A tyrosine stood near the start of a long helix in the target, a prophage protein from Flavobacteriaceae, and marked one end of the site examined here. The binder was a helical minibinder of 93 residues. All structures and outcomes were computed, not measured, with each effect judged by how a predicted interface was rated.

Target sequence: MKKTTKNSNPLKIYCDIFGHNYEISKKVTSHVKEYTCKCCKRQLTTNGNGKLTELTPKYQEINAILEKIYARRMVRLQNKTLTSSIY

Starting binder sequence: SKEKYLDRALSLLKELLDNIFHIHYFKSFARGFKNVAKNIEKDSKYKDLTIESDKLADLLEIIVNEGSMSDDQEDPIDNIIINMQFILAELLE

Predicted complex (target, then binder):
Amino acid sequence: MKKTTKNSNPLKIYCDIFGHNYEISKKVTSHVKEYTCKCCKRQLTTNGNGKLTELTPKYQEINAILEKIYARRMVRLQNKTLTSSIY
Amino acid sequence: SKEKYLDRALSLLKELLDNIFHIHYFKSFARGFKNVAKNIEKDSKYKDLTIESDKLADLLEIIVNEGSMSDDQEDPIDNIIINMQFILAELLE
């Protein structure tokens, strides 16, 4: 059977009507996550107000920076713990 | 337009992160963020960015004047950078 669609995502229309089924697709920090709809693959992320917004290319760039900051913060906490153990 | 100051703020934040342990650069970064704030401060659309840019510049100046960055200053710096990234994302959309 041949797919005849120039409509690239009819599932998005269906999900817009009946609701999306999001799952976490990436944990950027302890508070910032990326989500993907299991059906239509629409992607969301946590914004600065704690609400969900579209995972745009700009938000992908922001999340990359957040990952870098979070990784650095975790290293700081680990070093602090190790220093405390030594002394 | 004001968009060049948004791009400048993004560039400054990336450079600051790459040089976070090079305190000798912090006075230059603080001057950059003060320049951004000064050039956008009259526009209420950019109020939050102005506030965060000034706050970051002031904190960087404190660290320069102290000659070192204490453990309790690192999280506040990171939090301001995170806030500014989200503010800039919404302004650039």
């Amino acid at each position: 059977m041949k797919k005849t669609t120039k409509n690239s995502n009819p599932l998005k229309i269906y999900c817009d009507i009946f609701g999306h089924n999001y799952e976490i697709s990436k944990k950027v920090t302890s508070h910032v996550k990326e989500y993907t709809c299991k059906c239509c693959k629409r992607q969301l992320t946590t914004n600065g107000n704690g609400k969900l917004t579209e995972l745009t290319p700009k938000y992908q760039e922001i999340n990359a920076i957040l990952e870098k900051i979070y990784a650095r913060r975790m290293v700081r906490l680990q070093n602090k713990t190790l220093t405390s153990s030594i002394y | 337009s004001k968009e060049k100051y948004l791009d400048r703020a993004l560039s400054l934040l990336k450079e600051l992160l790459d040089n976070i342990f090079h305190i000798h650069y912090f006075k230059s970064f603080a001057r950059g963020f003060k320049n951004v704030a000064k050039n956008i401060e009259k526009d209420s659309k950019y109020k939050d960015l102005t506030i965060e840019s000034d706050k970051l510049a002031d904190l960087l100046e404190i660290i320069v004047n102290e000659g070192s960055m204490s453990d309790d200053q690192e999280d506040p710096i990171d939090n301001i950078i995170i806030n500014m990234q989200f503010i800039l994302a919404e302004l650039l959309e």

Each round edited the reference, meaning the best design so far, and was compared with it. The starting design served as the first reference, although its position on the target could not be predicted with confidence.

Round 1 combined D75L in the binder's fourth helix with E93W at its C-terminus, exchanging two acids for hydrophobic side chains. Neither old residue had contacts that could be trusted. The variant ranked worse. It also lacked a reliable placement, so there was no structural explanation, and the effects of the two edits could not be separated.

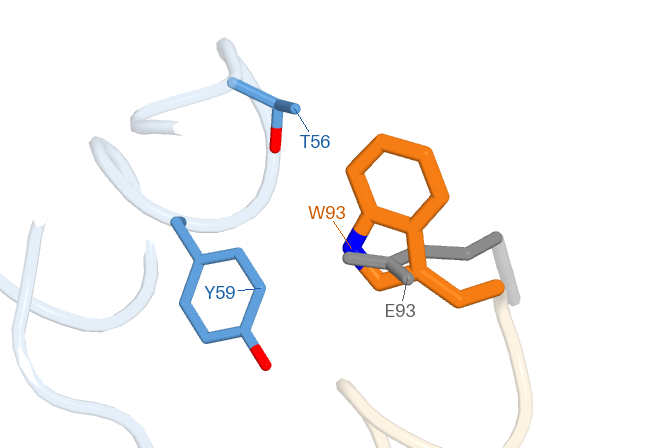
E93W is shown near target Thr56 and Tyr59, with the old side chain in gray, the new one in orange and target residues in blue. Only one of the repeated predictions is pictured each time, with dashes for its possible hydrogen bonds; only those that persist from model to model count as bonds in the text.

Round 2 made I82V, removing a methyl group from a fourth-helix residue whose partners were still uncertain. The ranking stayed about level, and the edit was not kept. Val82 lay against target Leu66 and Ile69, a reasonable setting for an aliphatic side chain, but those contacts came with no clear advantage.

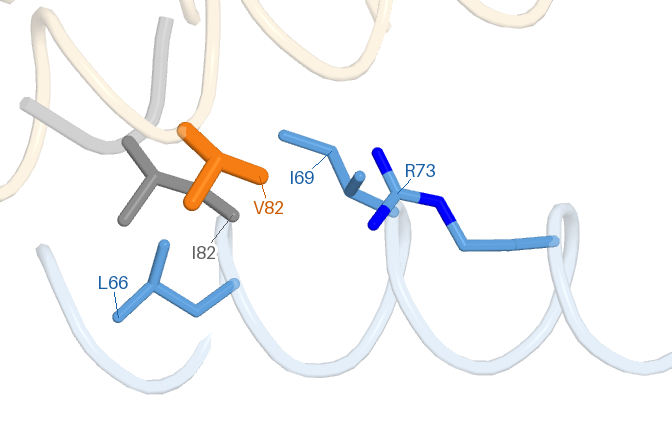
I82V is shown with target Leu66, Ile69 and Arg73.

Round 3 lengthened an acid on the same helix with D78E. Asp78 had no dependable contacts in the reference. This variant ranked about the same, so the aspartate stayed. Glu78 rested on target Ile69 and formed salt bridges with Arg72, Arg73 and Arg76. A carboxylate suited that basic patch, though the extra reach apparently added little.

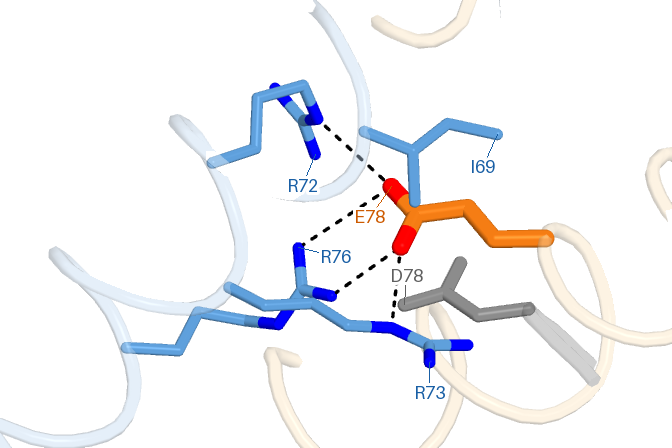
D78E is shown with target Ile69, Arg72, Arg73 and Arg76.

Round 4 tried K14R in the binder's first helix, where no partners could yet be assigned to Lys14. The design ranked worse. Arginine kept the positive charge on a broader, flatter group, but the variant had no trustworthy placement from which to explain the loss.

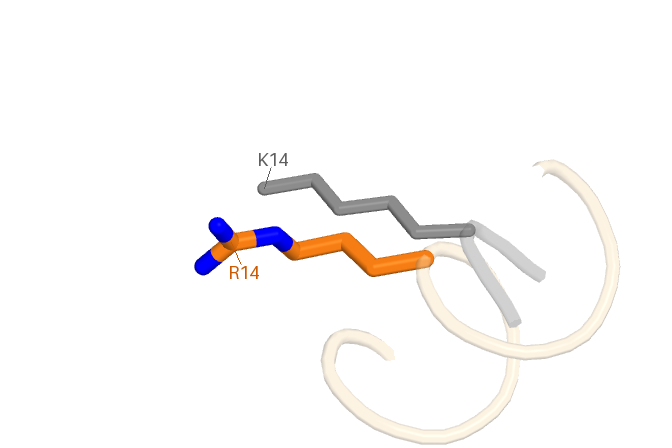
K14R is shown with the old binder laid onto the new pose and no target residue near enough to draw.

Round 5 paired K14R with F86H, which put a smaller, more polar ring on the fourth helix. The contacts of both old residues were unresolved. The pair ranked below the reference, and its position on the target remained uncertain. Since K14R had already ranked worse alone, the result said little about the histidine.

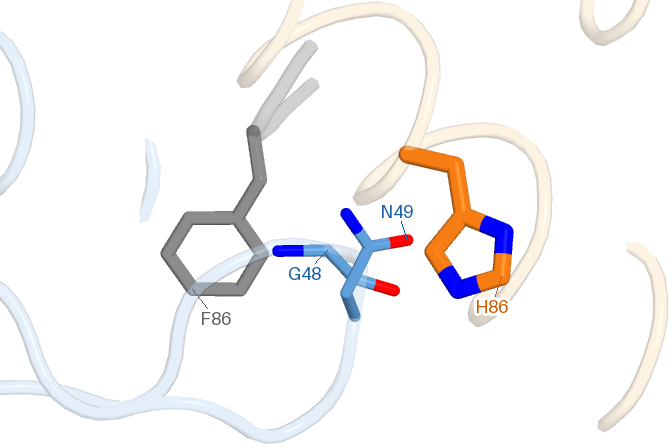
F86H is shown near target Gly48 and Asn49, with the old binder laid onto the new pose.

Round 6 brought together L17V in the first helix and E93Q at the C-terminus, again at positions without established partners. The variant ranked better and became the reference, carrying both edits forward. Val17 nestled against target Lys68 and Ile69, while Gln93 grazed Thr53 and Tyr59. The shorter valine may have let the helices fit more closely, or removing a charge at the tip may have helped. Neither edit was tested alone.

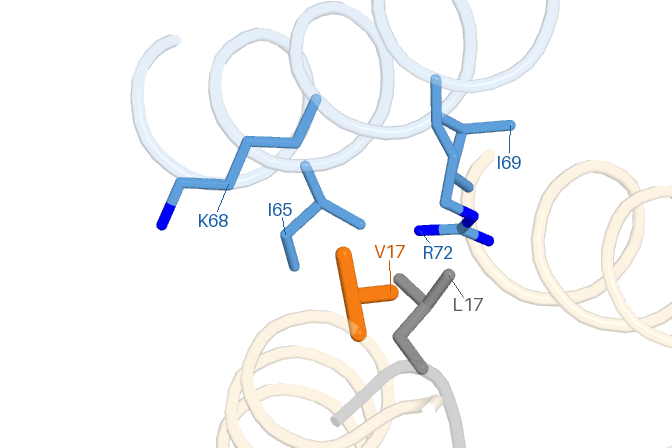
L17V is shown with target Ile65, Lys68, Ile69 and Arg72.

Round 7 made D18E and D78P. In the new reference, binder Asp18 formed a salt bridge with target Lys68, while binder Asp78 lay on target Ile69 and paired with Arg72 and Arg76. The result ranked far worse, and the binder no longer had a reliable placement. Proline removes the charge and disrupts helical hydrogen bonding, which made it a plausible cause, although D18E could have contributed.

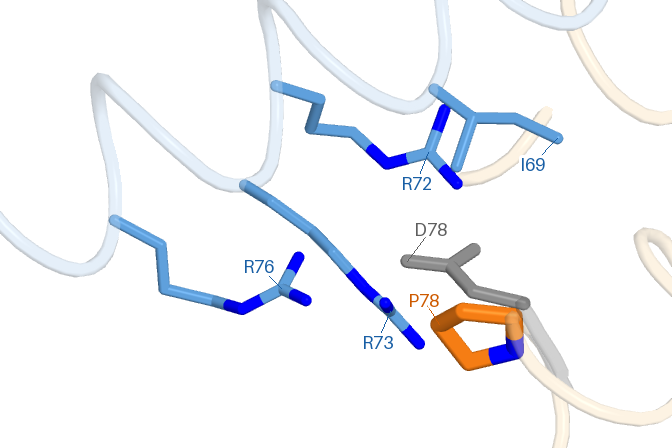
D78P is shown with target Ile69, Arg72, Arg73 and Arg76, with the variant laid onto the earlier design's pose.

Round 8 made the single edit D78V, replacing the aspartate that met target Ile69, Arg72 and Arg76. It too ranked far worse. No dependable contacts could be read for the valine. It offered the arginines no countercharge, and its branched side chain is a modest helix former, so lost salt bridges and a poorer local fit were both likely factors.

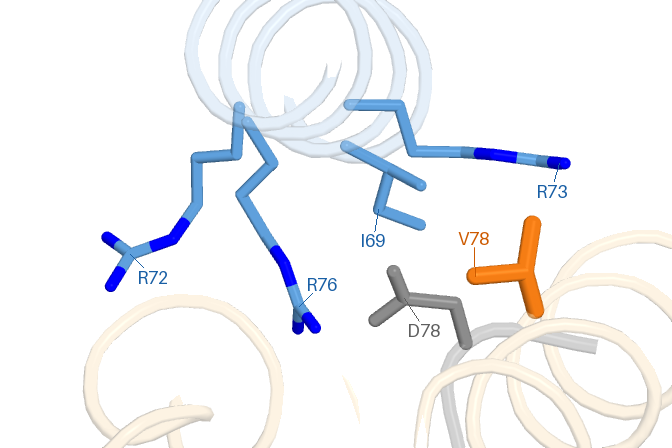
D78V is shown beside target Ile69, Arg72, Arg73 and Arg76.

Round 9 tested D18Q, putting a neutral amide in place of the acid paired with target Lys68. The ranking worsened, and the predicted placement became uncertain. Glutamine can form hydrogen bonds but cannot balance a lysine's charge, which suggested that the salt bridge helped to locate the first helix. Its greater length may also have mattered.

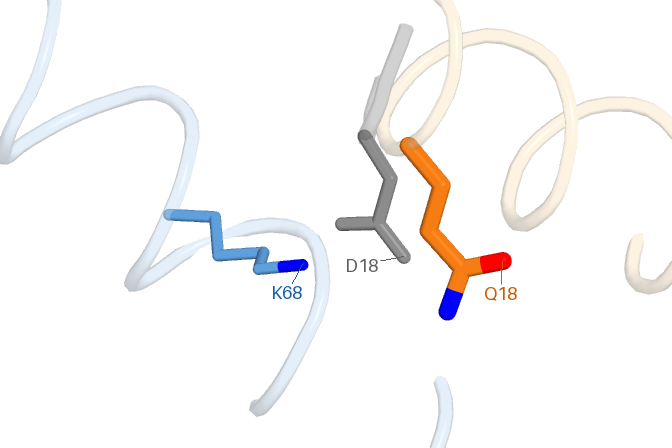
D18Q is shown with target Lys68.

Round 10 introduced a large aromatic ring with D78W, where the aspartate had touched target Ile69 and bridged to Arg72 and Arg76. This design ranked worse than the reference. Trp78 lay against Ile69 and Arg72, without the salt bridges. Elsewhere, binder Phe86 gained contact with target Tyr59 and Ile62, but binder Asp7 lost its salt bridge to Lys58, Leu10 left Glu61, and Gln85 lost its hydrogen bond to the Ile62 backbone. The ring seemed to shift the interface, with the new packing failing to repay the losses.

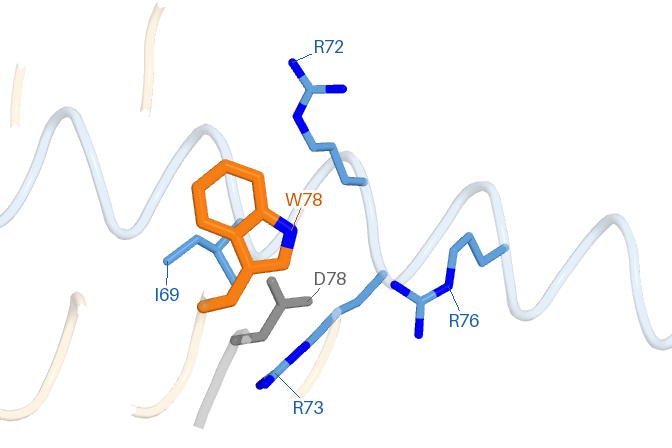
D78W is shown among target Ile69, Arg72, Arg73 and Arg76.

Round 11 made L92F near the end of the fourth helix, where Leu92 only brushed target Lys58 and Ile62. The edit ranked better and was carried into the reference. Phe92 settled against Lys58. A lysine has a long hydrocarbon stem beneath its charge, and the broad ring probably covered that stem more fully than leucine had.

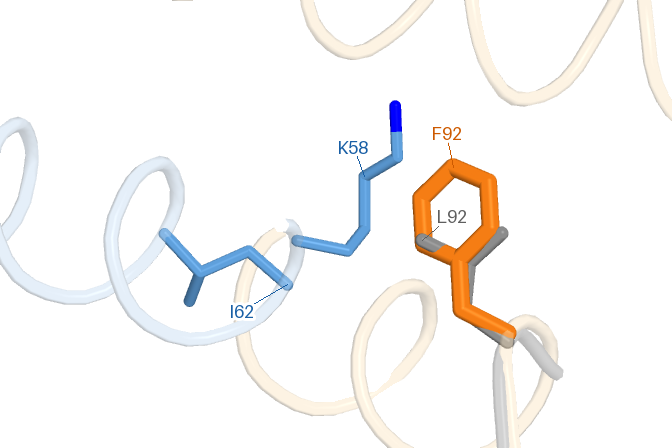
L92F is shown with target Lys58 and Ile62.

Round 12 placed two aromatics on the first helix with D7Y and D18W. Binder Asp7 had formed a salt bridge with target Lys58, and binder Asp18 with target Lys68. A far worse ranking followed, and the variant could not be placed with confidence. Losing charge pairs at both ends of the helix was a likely reason, perhaps compounded by bulk, but the share of each edit was unknown.

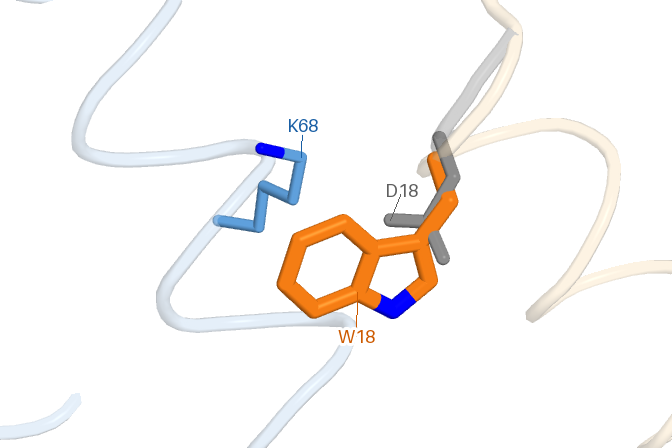
D18W is shown beside target Lys68.

Round 13 made Q85L in the fourth helix. Gln85 had sat among target Ile62, Ile65 and Leu66 and donated a hydrogen bond to the Ile62 backbone. The variant ranked better and took over as the reference. Leu85 kept the same hydrophobic neighbours without the hydrogen bond. Burying an amide costs it favorable interactions with water, so a nonpolar side chain of similar size probably suited this patch better.

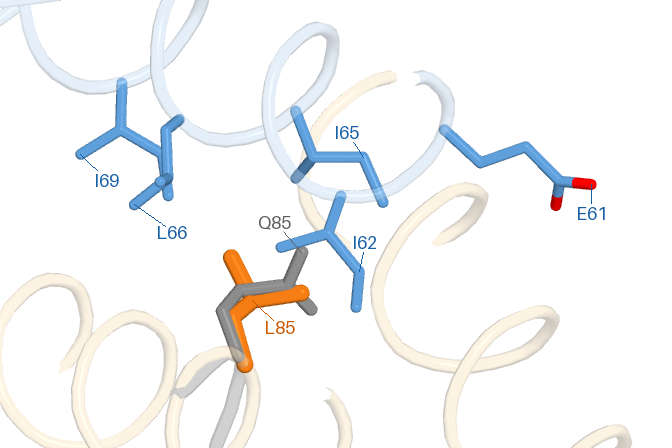
Q85L is shown with target Glu61, Ile62, Ile65, Leu66 and Ile69.

Round 14 neutralized a fourth-helix acid with D75Q. Asp75 had formed salt bridges with target Arg73 and Arg76. The ranking hardly moved, and the reference was retained. Gln75 made only glancing contact with Arg73, while binder Glu74 gained a salt bridge to target Arg72. That neighbouring acid may have compensated for the lost charge.

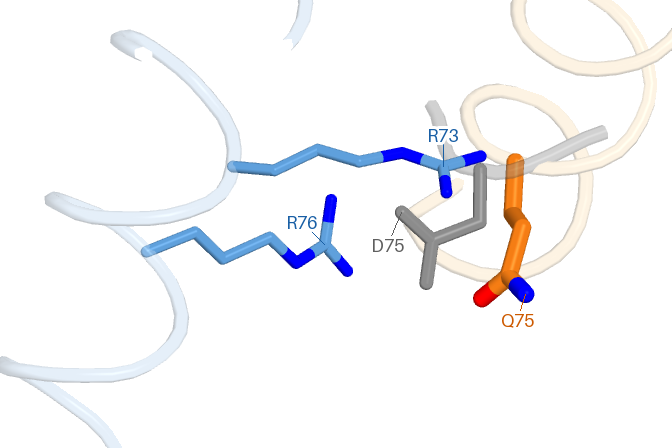
D75Q is shown with target Arg73 and Arg76.

Round 15 shortened an acid with E90D, at a position that lightly touched target Asn47 and Asn49. The two designs ranked about equally, and the edit was set aside. Asp90 had no consistent partner on the target. Binder Leu10 gained contact with target Lys58, and binder Lys14 was no longer close to the like charge of target Lys68, but these shifts gave no net benefit. The original contact was probably too slight to matter much.

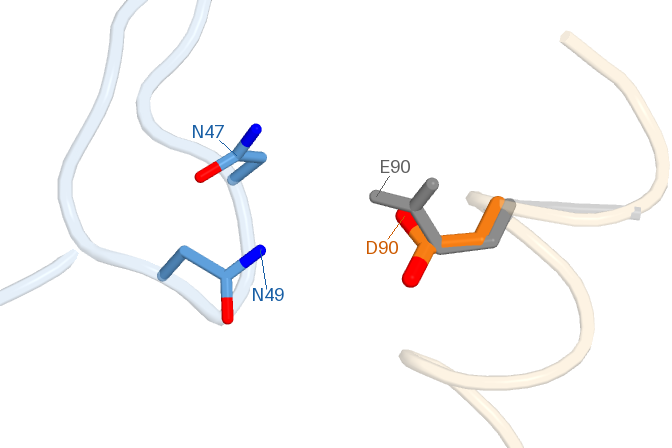
E90D is shown with target Asn47 and Asn49.

Round 16 tried E74Y, where Glu74 both leaned on target Arg76 and formed a salt bridge with it. The variant ranked neither clearly better nor worse and was not adopted. Tyr74 preserved the packing against Arg76. Aromatic rings can interact favorably with arginine, which may have offset the missing salt bridge while binder Asp75 and Asp78 remained nearby.

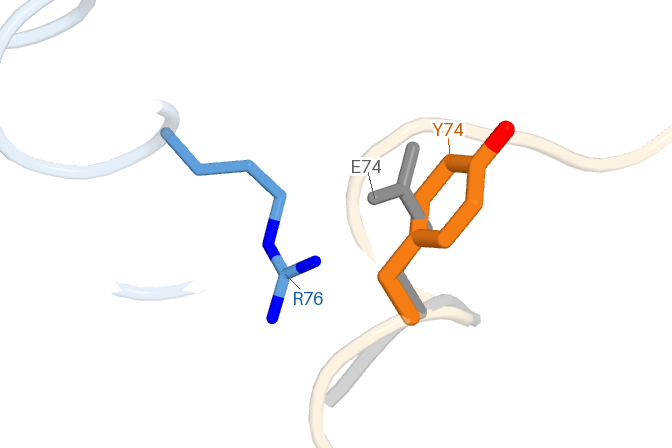
E74Y is shown beside target Arg76.

Round 17 made S28G in the binder's second helix, where Ser28 had no lasting contact with the target. The ranking was essentially unchanged, so the serine stayed. Gly28 likewise found no regular partner. Glycine tends to loosen a helix, but any such cost away from the interface did not register.

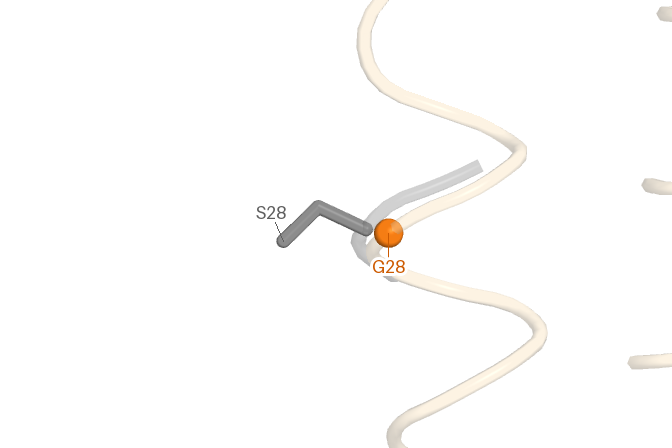
S28G is shown with no target residue close enough to draw.

The best design overall was the reference established in round 13, carrying L17V, Q85L, L92F and E93Q. It ranked far better than the start, and its interface was predicted with confidence.

Final binder sequence: SKEKYLDRALSLLKELVDNIFHIHYFKSFARGFKNVAKNIEKDSKYKDLTIESDKLADLLEIIVNEGSMSDDQEDPIDNIIINMLFILAELFQ

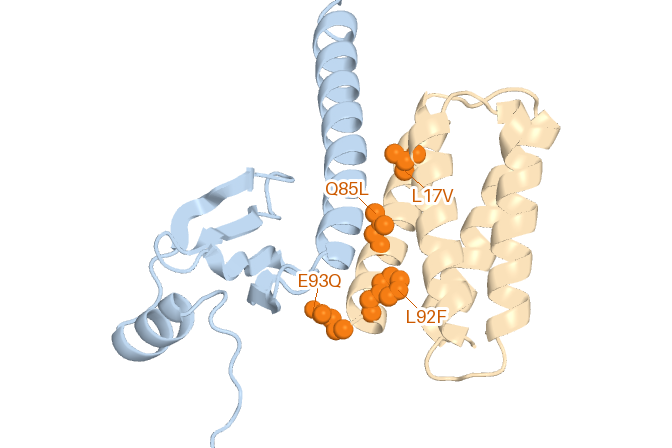
The whole final complex is shown with the target in pale blue, the binder in pale orange and the side chains that differ from the start as orange spheres.

Taken together, the predictions favored a binder that laid nonpolar side chains along the target's stripe of Ile62, Ile65, Leu66 and Ile69. Binder Ile81, Ile82 and Leu85 covered it from the fourth helix, with Leu10 and Val17 alongside from the first. Leucine was preferred to glutamine at binder position 85, even at the price of a hydrogen bond, and phenylalanine to leucine at position 92, against target Lys58. Binder Phe86 extended the surface to target Val32, Asn47 and Gly48, binder Ala89 met target Tyr59, and binder Gln93 hydrogen-bonded to target Thr53. Val17 and Gln93 were supported only as a pair.

Around that core, the predictions favored acids facing the target's basic residues. Binder position 78 called for a carboxylate near target Arg72 and Arg76, with glutamate matching aspartate in the starting design. Aspartate was also preferred at binder position 18, opposite target Lys68. Binder Asp7 paired with target Lys58, though it was never edited alone. Binder positions 28, 74, 75 and 90 each tolerated the single edit tried there. The edits to avoid were valine or tryptophan at 78, a neutral amide at 18 and, at least in the starting design, arginine at 14. Combinations that put proline into the fourth helix or replaced the first helix's lysine-facing acids with aromatics were also strongly disfavored.